The target was the ribonuclease VapC from Acidimicrobiia.

Target sequence: MSAWPNCVAMSGDQWFLDASAFIKLLVAEPESEELVRLTDGSPLASSDLLRTEARRAVARQPAYVMRSCDELLAGVHKVRLTPALLDRAGRIPGPGLRSLHAIYVACAEQLGDDLAGFVSYDSRQLAAARELGIRTASPGVL

Starting nanobody, numbered sequentially along the chain: QVQLQESGGGLVQAGGSLRLSCAASGSISSLLTRGWYRQAPGKQREFVAISVYNVTSYAGSVKGRFTISRDNAKNTVYLQMNSLEPEDTAVYYCNVGVFGQEYWGQGTQVTVSA

Folding the sequences together gives this model.
Amino acid sequence: MSAWPNCVAMSGDQWFLDASAFIKLLVAEPESEELVRLTDGSPLASSDLLRTEARRAVARQPAYVMRSCDELLAGVHKVRLTPALLDRAGRIPGPGLRSLHAIYVACAEQLGDDLAGFVSYDSRQLAAARELGIRTASPGVL
Amino acid sequence: QVQLQESGGGLVQAGGSLRLSCAASGSISSLLTRGWYRQAPGKQREFVAISVYNVTSYAGSVKGRFTISRDNAKNTVYLQMNSLEPEDTAVYYCNVGVFGQEYWGQGTQVTVSA
């Protein structure tokens, strides 16, 4: 009955990254090569939370990593955290979905037709995004 | 351990062009952050260009004249320098980030004569 989505079902070209996925573009991890391959040539999106989370995550890295973080962040479209978005994030279903993960999912939901997919490596965040009809990906995971 | 070797420097007249190369030893999948810096005599090392993933950024003094690029198959990063000015005279260093570690090349001299 329901077919898996064809190219016709995809309407946007932005890949949405949470903080853990974004860090894989700065610090080489096992998943980094496949993430780069998936997102190469595409615009990147995330939440305004990324401004803080990414920098906190690389704070103990060598100084050039922070410089690289600043430059990559400048090129990412970031969804603003309005009261309406935060209210929506608080209502996203999913037992055990933590607040920051819910905020990223709400940001991705707001982009709607602009989004190619939501990159995450957290099982609860992925489940929540799928329940909302958001295409998901976890490049490099076997 | 990653080792970097710059090449392509030299003497060129103002208005000319040079292409710098920086070849890296090691796995291609590890070259996520690449940059070029330069140091003129008696001055501090300064940023020229950086490439992180698909984002590039340039120092204001070189934007529009310099282009950073790479060839992942050869583990090589490039700096194309056009419309060179005497103020571009410096030793140019490549810099790469690999698995949270930073590596620097030995440098290549660029001299731009009036």

All structures and binding outcomes here came from prediction, and none was measured.

The first variant carried L31P in the binder's CDR1, where the leucine had no consistent contact with the target. The model expected binding to hold. Proline made no lasting contact either, so there was probably little to gain or lose in this pose. The starting design remained the running best.

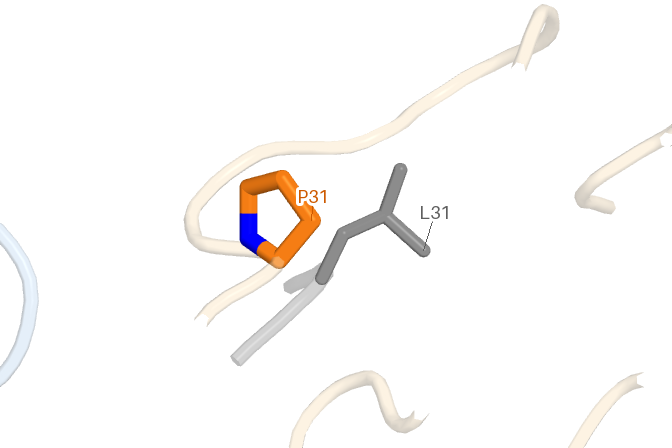
L31P is shown with no target residue close enough to draw, in a scheme that colours old side chains gray, new ones orange and target residues blue. In every panel, a dashed line is a polar contact in that particular model; a bond that most other predictions lack is treated as absent in the text.

T33V/Y53S changed two loops. In CDR1, T33 had rested against target Y64. In CDR2, Y53 had lain against target L25, V36, T39, L44 and L72 and hydrogen-bonded to T39. The pair neither helped nor hurt predicted binding, and was set aside. V33 touched target Y64 and S68, while S53 touched V36 and hydrogen-bonded to the L25 backbone. The binder also shifted, bringing its F47 and I50 against target E71. These new contacts may have offset the loss of the ring.

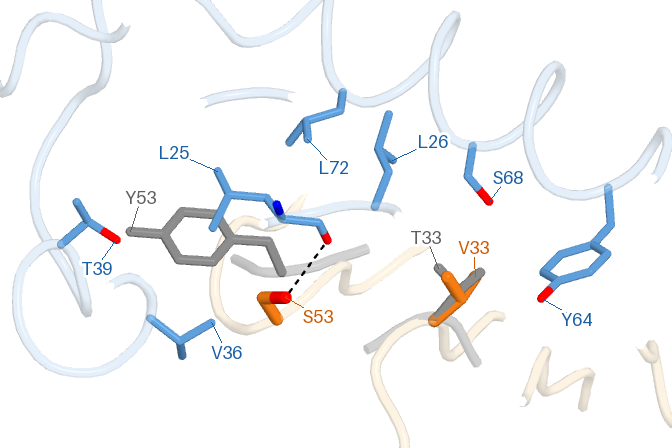
T33V/Y53S is shown with target L25, L26, V36, T39, Y64, S68 and L72.

F99A removed a CDR3 ring that had leaned on A28, in a target loop. Relative to the running best, this variant was predicted to bind about the same. Alanine only grazed A28, which suggested that the ring's contact had brought little net benefit. Phenylalanine stayed.

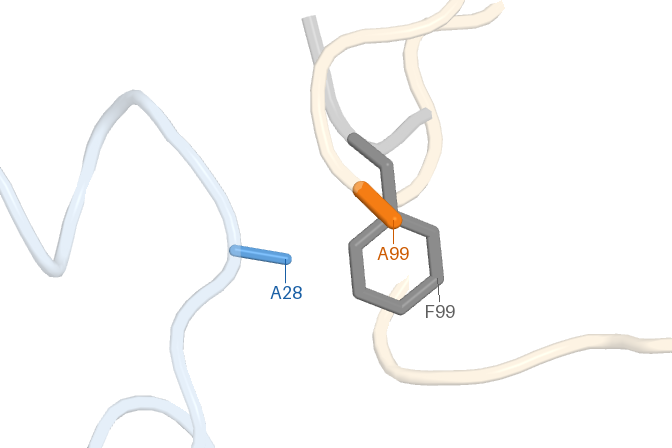
F99A is shown with target A28.

L32I altered a CDR1 leucine that had also touched target A28. The change was neutral for modelled binding and was not kept. Isoleucine met target V36 instead, and binder R70 formed a salt bridge with target D40, while binder S57 stopped packing against target E71. The contacts seemed to have been traded without net gain.

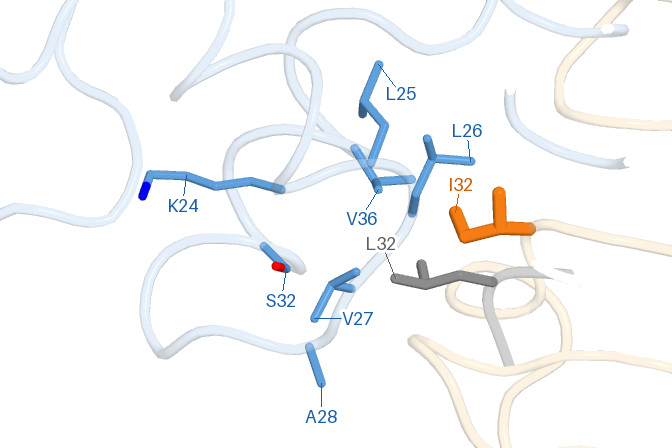
L32I is shown with target K24 through A28, S32 and V36.

L32V/Y53H shortened that same leucine and replaced the tyrosine that had spanned target L25, V36, T39, L44 and L72. The model expected binding to rise, and this variant became the running best. V32 had no persistent contact. H53 kept the packing against L25, V36 and T39 and a hydrogen bond to T39, while binder I50 and V55 gained contacts with target E71 and G75, respectively. A smaller ring that could still hydrogen-bond may have let CDR2 settle against the target, but neither substitution was tested alone, so neither could take the credit.

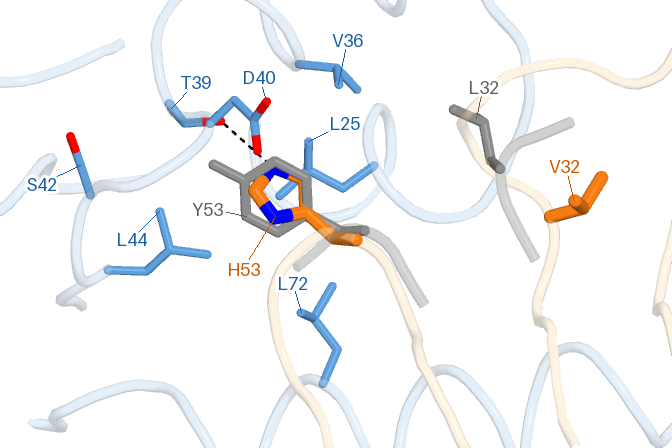
L32V/Y53H is shown with target L25, V36, T39, D40, S42, L44 and L72.

L31I/T33N changed two CDR1 residues. L31 still lacked a stable contact, and T33 now hydrogen-bonded to target S68. The pair made no appreciable difference to predicted binding and was dropped. I31 found no steady partner, while N33 hydrogen-bonded to both S68 and Y64 of the target. Binder V55, however, lost target L72. An added hydrogen bond need not pay, since polar groups must give up bonds to water to form it.

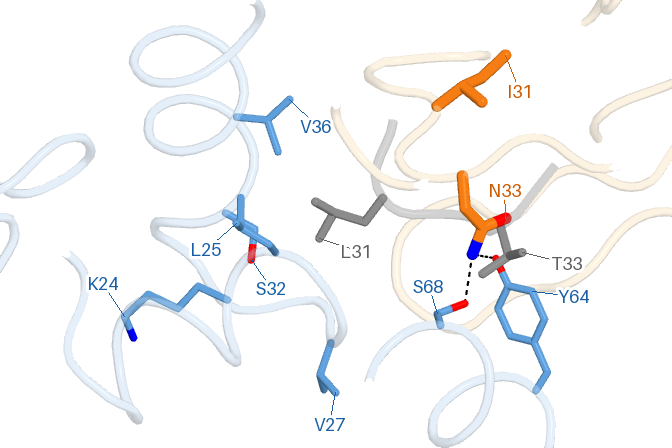
L31I/T33N is shown with target K24, L25, V27, S32, V36, Y64 and S68.

E102Q removed the charge from a CDR3 glutamate that had packed against target Y64 and formed a salt bridge with target R67. Compared with the running best, it was predicted to bind worse, so glutamate stayed. Glutamine still touched Y64, but the salt bridge was gone. Because the two side chains are nearly the same shape, the lost charge was the likely cause.

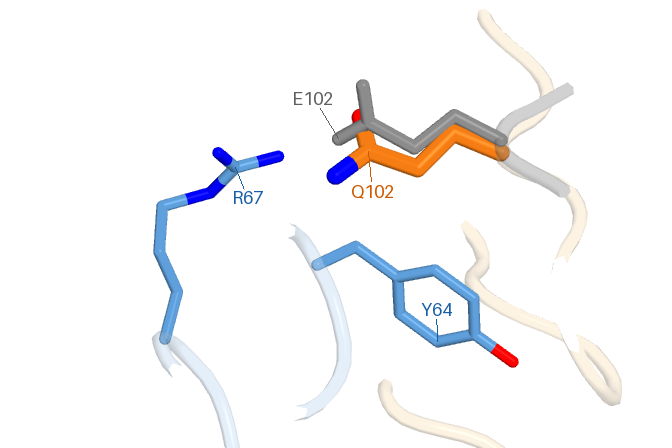
E102Q is shown with target Y64 and R67.

E102D kept the charge but shortened the side chain that had reached target Y64 and R67. The change hurt predicted binding and was discarded. The model could not place this variant with confidence, so its contacts were unknown. Read alongside E102Q, the result suggested that this position needed glutamate's length as well as its charge.

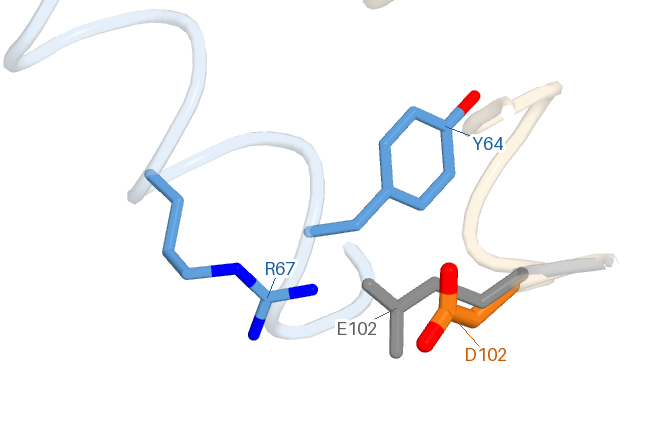
E102D, laid onto the earlier design's pose, is shown with target Y64 and R67.

F99N put a small polar amide in place of the CDR3 ring beside target A28. The model expected binding to rise sharply, and the variant became the running best. N99 only brushed target A28 and Y64, while binder L31 gained a contact with target V27. Losing the ring may have let CDR1 approach that target loop. Yet alanine had brought no gain here in the starting design, and the contacts did not fully explain so large an effect.

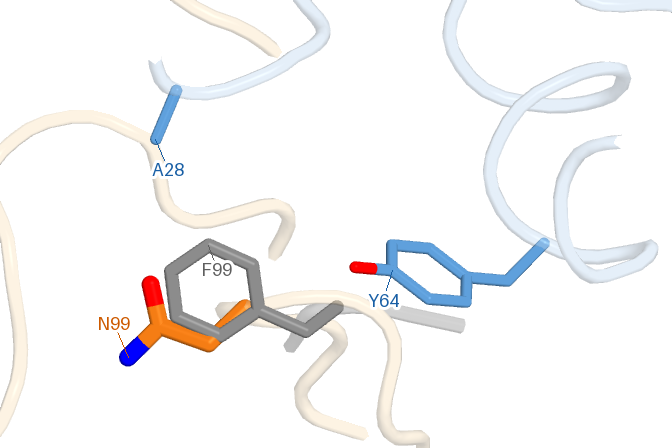
F99N is shown with target A28 and Y64.

H53A removed the CDR2 ring that, in the running best, touched target L25, V36, T39 and L72 and hydrogen-bonded to T39. This hurt predicted binding badly, and histidine was retained. Alanine reached only L25, and a new hydrogen bond from binder N54 to the target T39 backbone did not make up the difference. Alanine probably failed because it could neither fill the site nor hydrogen-bond through its side chain. The serine tolerated earlier had made a hydrogen bond, though with a second substitution and in a shifted pose.

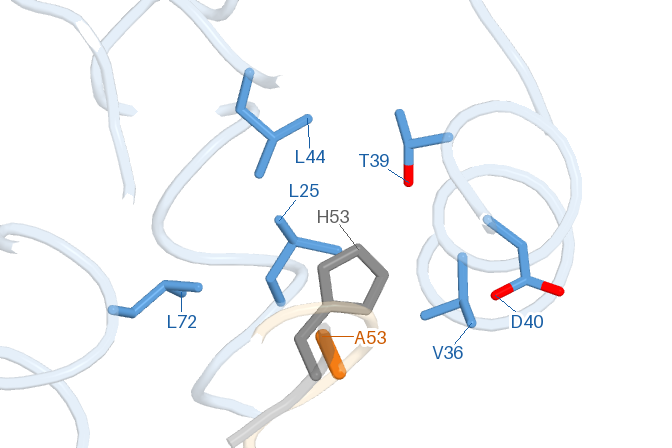
H53A is shown with target L25, V36, T39, D40, L44 and L72.

I50V/S57I changed two CDR2 residues that met target E71, I50 by packing and S57 by a hydrogen bond. Against the running best, the pair was predicted to bind worse and was not adopted. Both new side chains touched E71, as did binder V52, but the hydrogen bond was lost. Surrounding a carboxylate with hydrocarbon while removing its polar partner was a plausible cost, although the two substitutions were not separated.

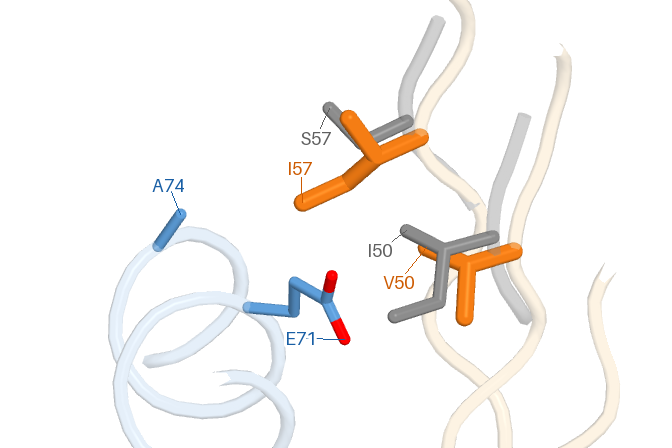
I50V/S57I is shown with target E71 and A74.

L31P was then tried in the current background, where the leucine lay against target L25, V27, A28 and S32. The change helped modelled binding and was carried into the running best. Proline touched target L25, L26, V27 and A28, and binder T33 gained packing against target S68. Its compact, rigid ring probably suited this nonpolar stretch and may have steadied CDR1. The same substitution had been neutral when position 31 made no steady contact, so its value appeared to depend on the earlier changes.

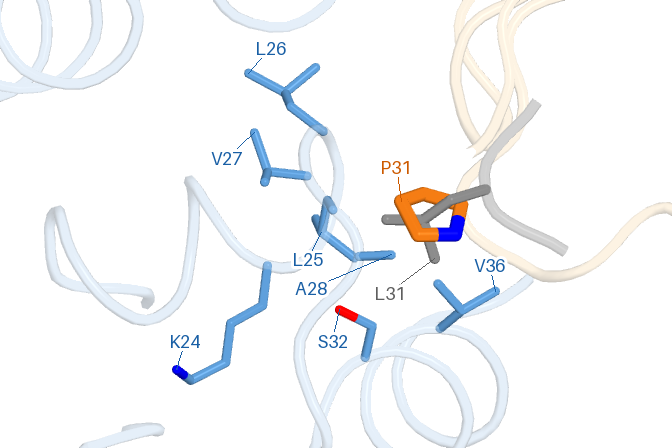
L31P is shown with target K24 through A28, S32 and V36.

S30A removed the hydroxyl from a CDR1 serine that sat against E33 and V36 on a target helix. The model expected binding to stay level, and serine was kept. Alanine preserved both contacts, so the hydroxyl seemed dispensable.

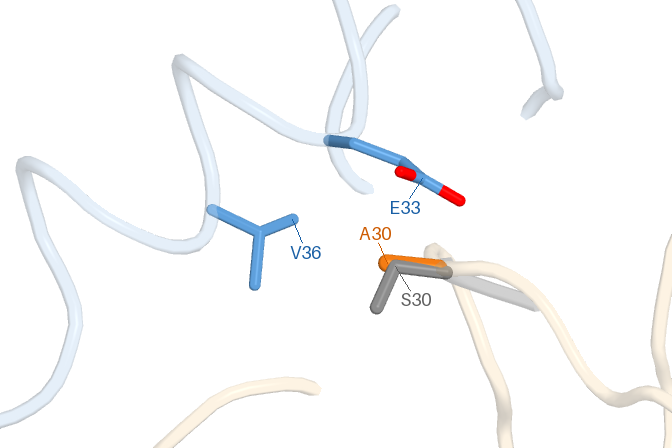
S30A is shown with target E33 and V36.

S57N/G97A replaced the CDR2 serine that hydrogen-bonded to target E71 and a CDR3 glycine that had just grazed target Y64. Predicted binding neither improved nor declined, and the running best stood. N57 kept the hydrogen bond, which fitted the idea that E71 favored a polar partner. A97 packed against Y64, but binder V98 lost its backbone hydrogen bond to that tyrosine, and binder T33 stopped packing against target S68. Gains and losses may have cancelled.

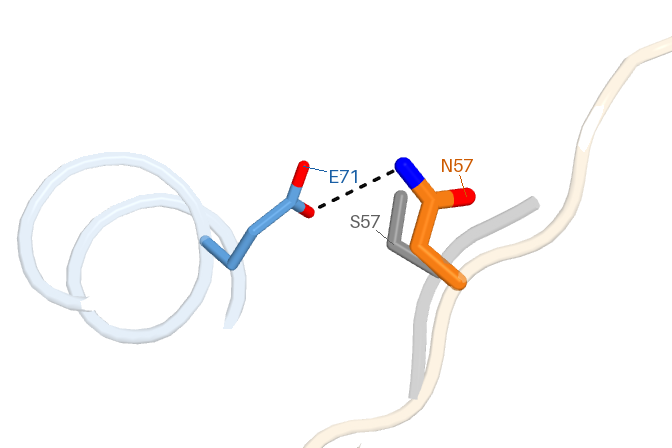
S57N is shown with target E71.

N99M placed a flexible, nonpolar side chain where asparagine had only skimmed target A28 and Y64. This variant was predicted to bind about as well as the running best and was not taken forward. Methionine packed against A28 to no evident benefit. The earlier gain from F99N was therefore unlikely to have depended on the amide itself, and may have owed more to removing the rigid ring in that background.

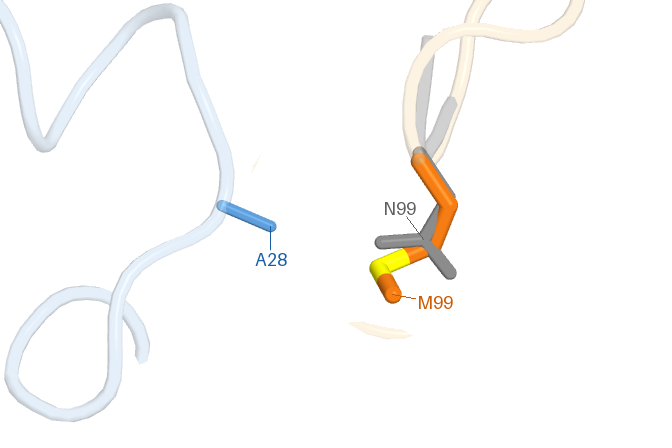
N99M is shown with target A28.

I50W put a large aromatic residue where the CDR2 isoleucine had rested on target E71. The change weakened predicted binding and was rejected. Tryptophan spread over target R67, S68 and E71, while binder T33 lost its packing against S68. The indole may have crowded this polar helix face, so that touching more of the target gave a poorer fit.

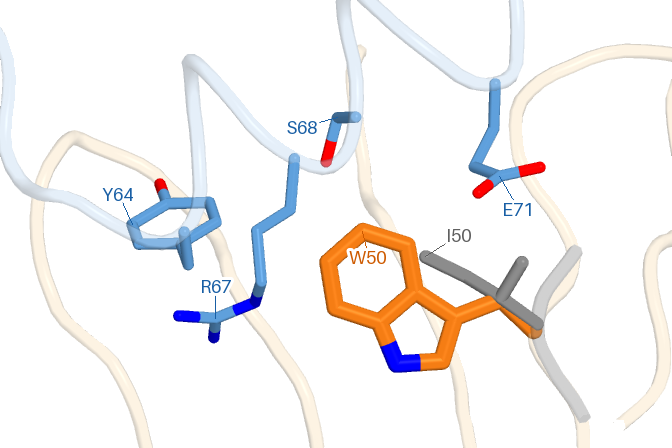
I50W is shown with target Y64, R67, S68 and E71.

The best design overall carried L31P/L32V/Y53H/F99N. It had a confidently modelled interface and was predicted to bind far better than the starting nanobody.

Final sequence: QVQLQESGGGLVQAGGSLRLSCAASGSISSPVTRGWYRQAPGKQREFVAISVHNVTSYAGSVKGRFTISRDNAKNTVYLQMNSLEPEDTAVYYCNVGVNGQEYWGQGTQVTVSA

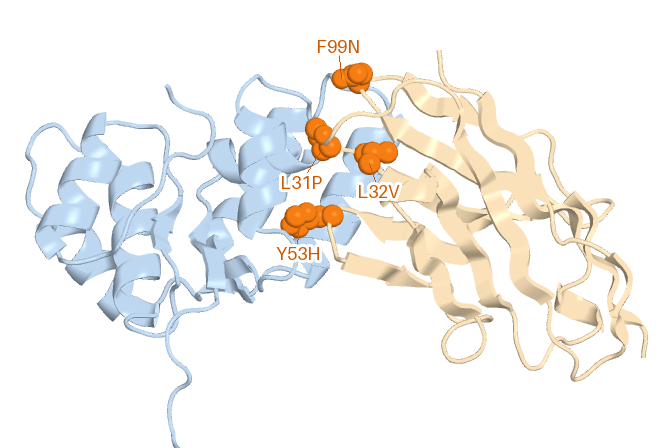
The final complex is shown with the target in pale blue, the binder in pale orange and the side chains that differ from the start as orange spheres.

Taken together, the predictions favored a binder that covered two neighbouring surfaces. On the largely nonpolar one, they favored histidine at binder position 53, packed against target L25, V36 and T39 and hydrogen-bonded to T39. Proline at position 31 suited target L25 through A28 once CDR1 lay against them, and either serine or alanine served at position 30.

On the target helix running from Y64 to G75, the predictions favored glutamate at binder position 102 to pair with R67, a hydrogen-bonding side chain at 57 for E71, and the moderate bulk of isoleucine at 50. Binder T33 hydrogen-bonded to target S68, V52 and V55 covered target L72, and the backbones of V98 and G100 bonded to target Y64. At binder position 99, asparagine or methionine fared well in the later designs, and close packing on target A28 appeared unnecessary.

The predictions argued against cutting binder position 53 down to alanine, neutralizing or shortening E102, placing tryptophan at 50, combining valine at 50 with isoleucine at 57, or retaining phenylalanine at 99 alongside V32 and H53.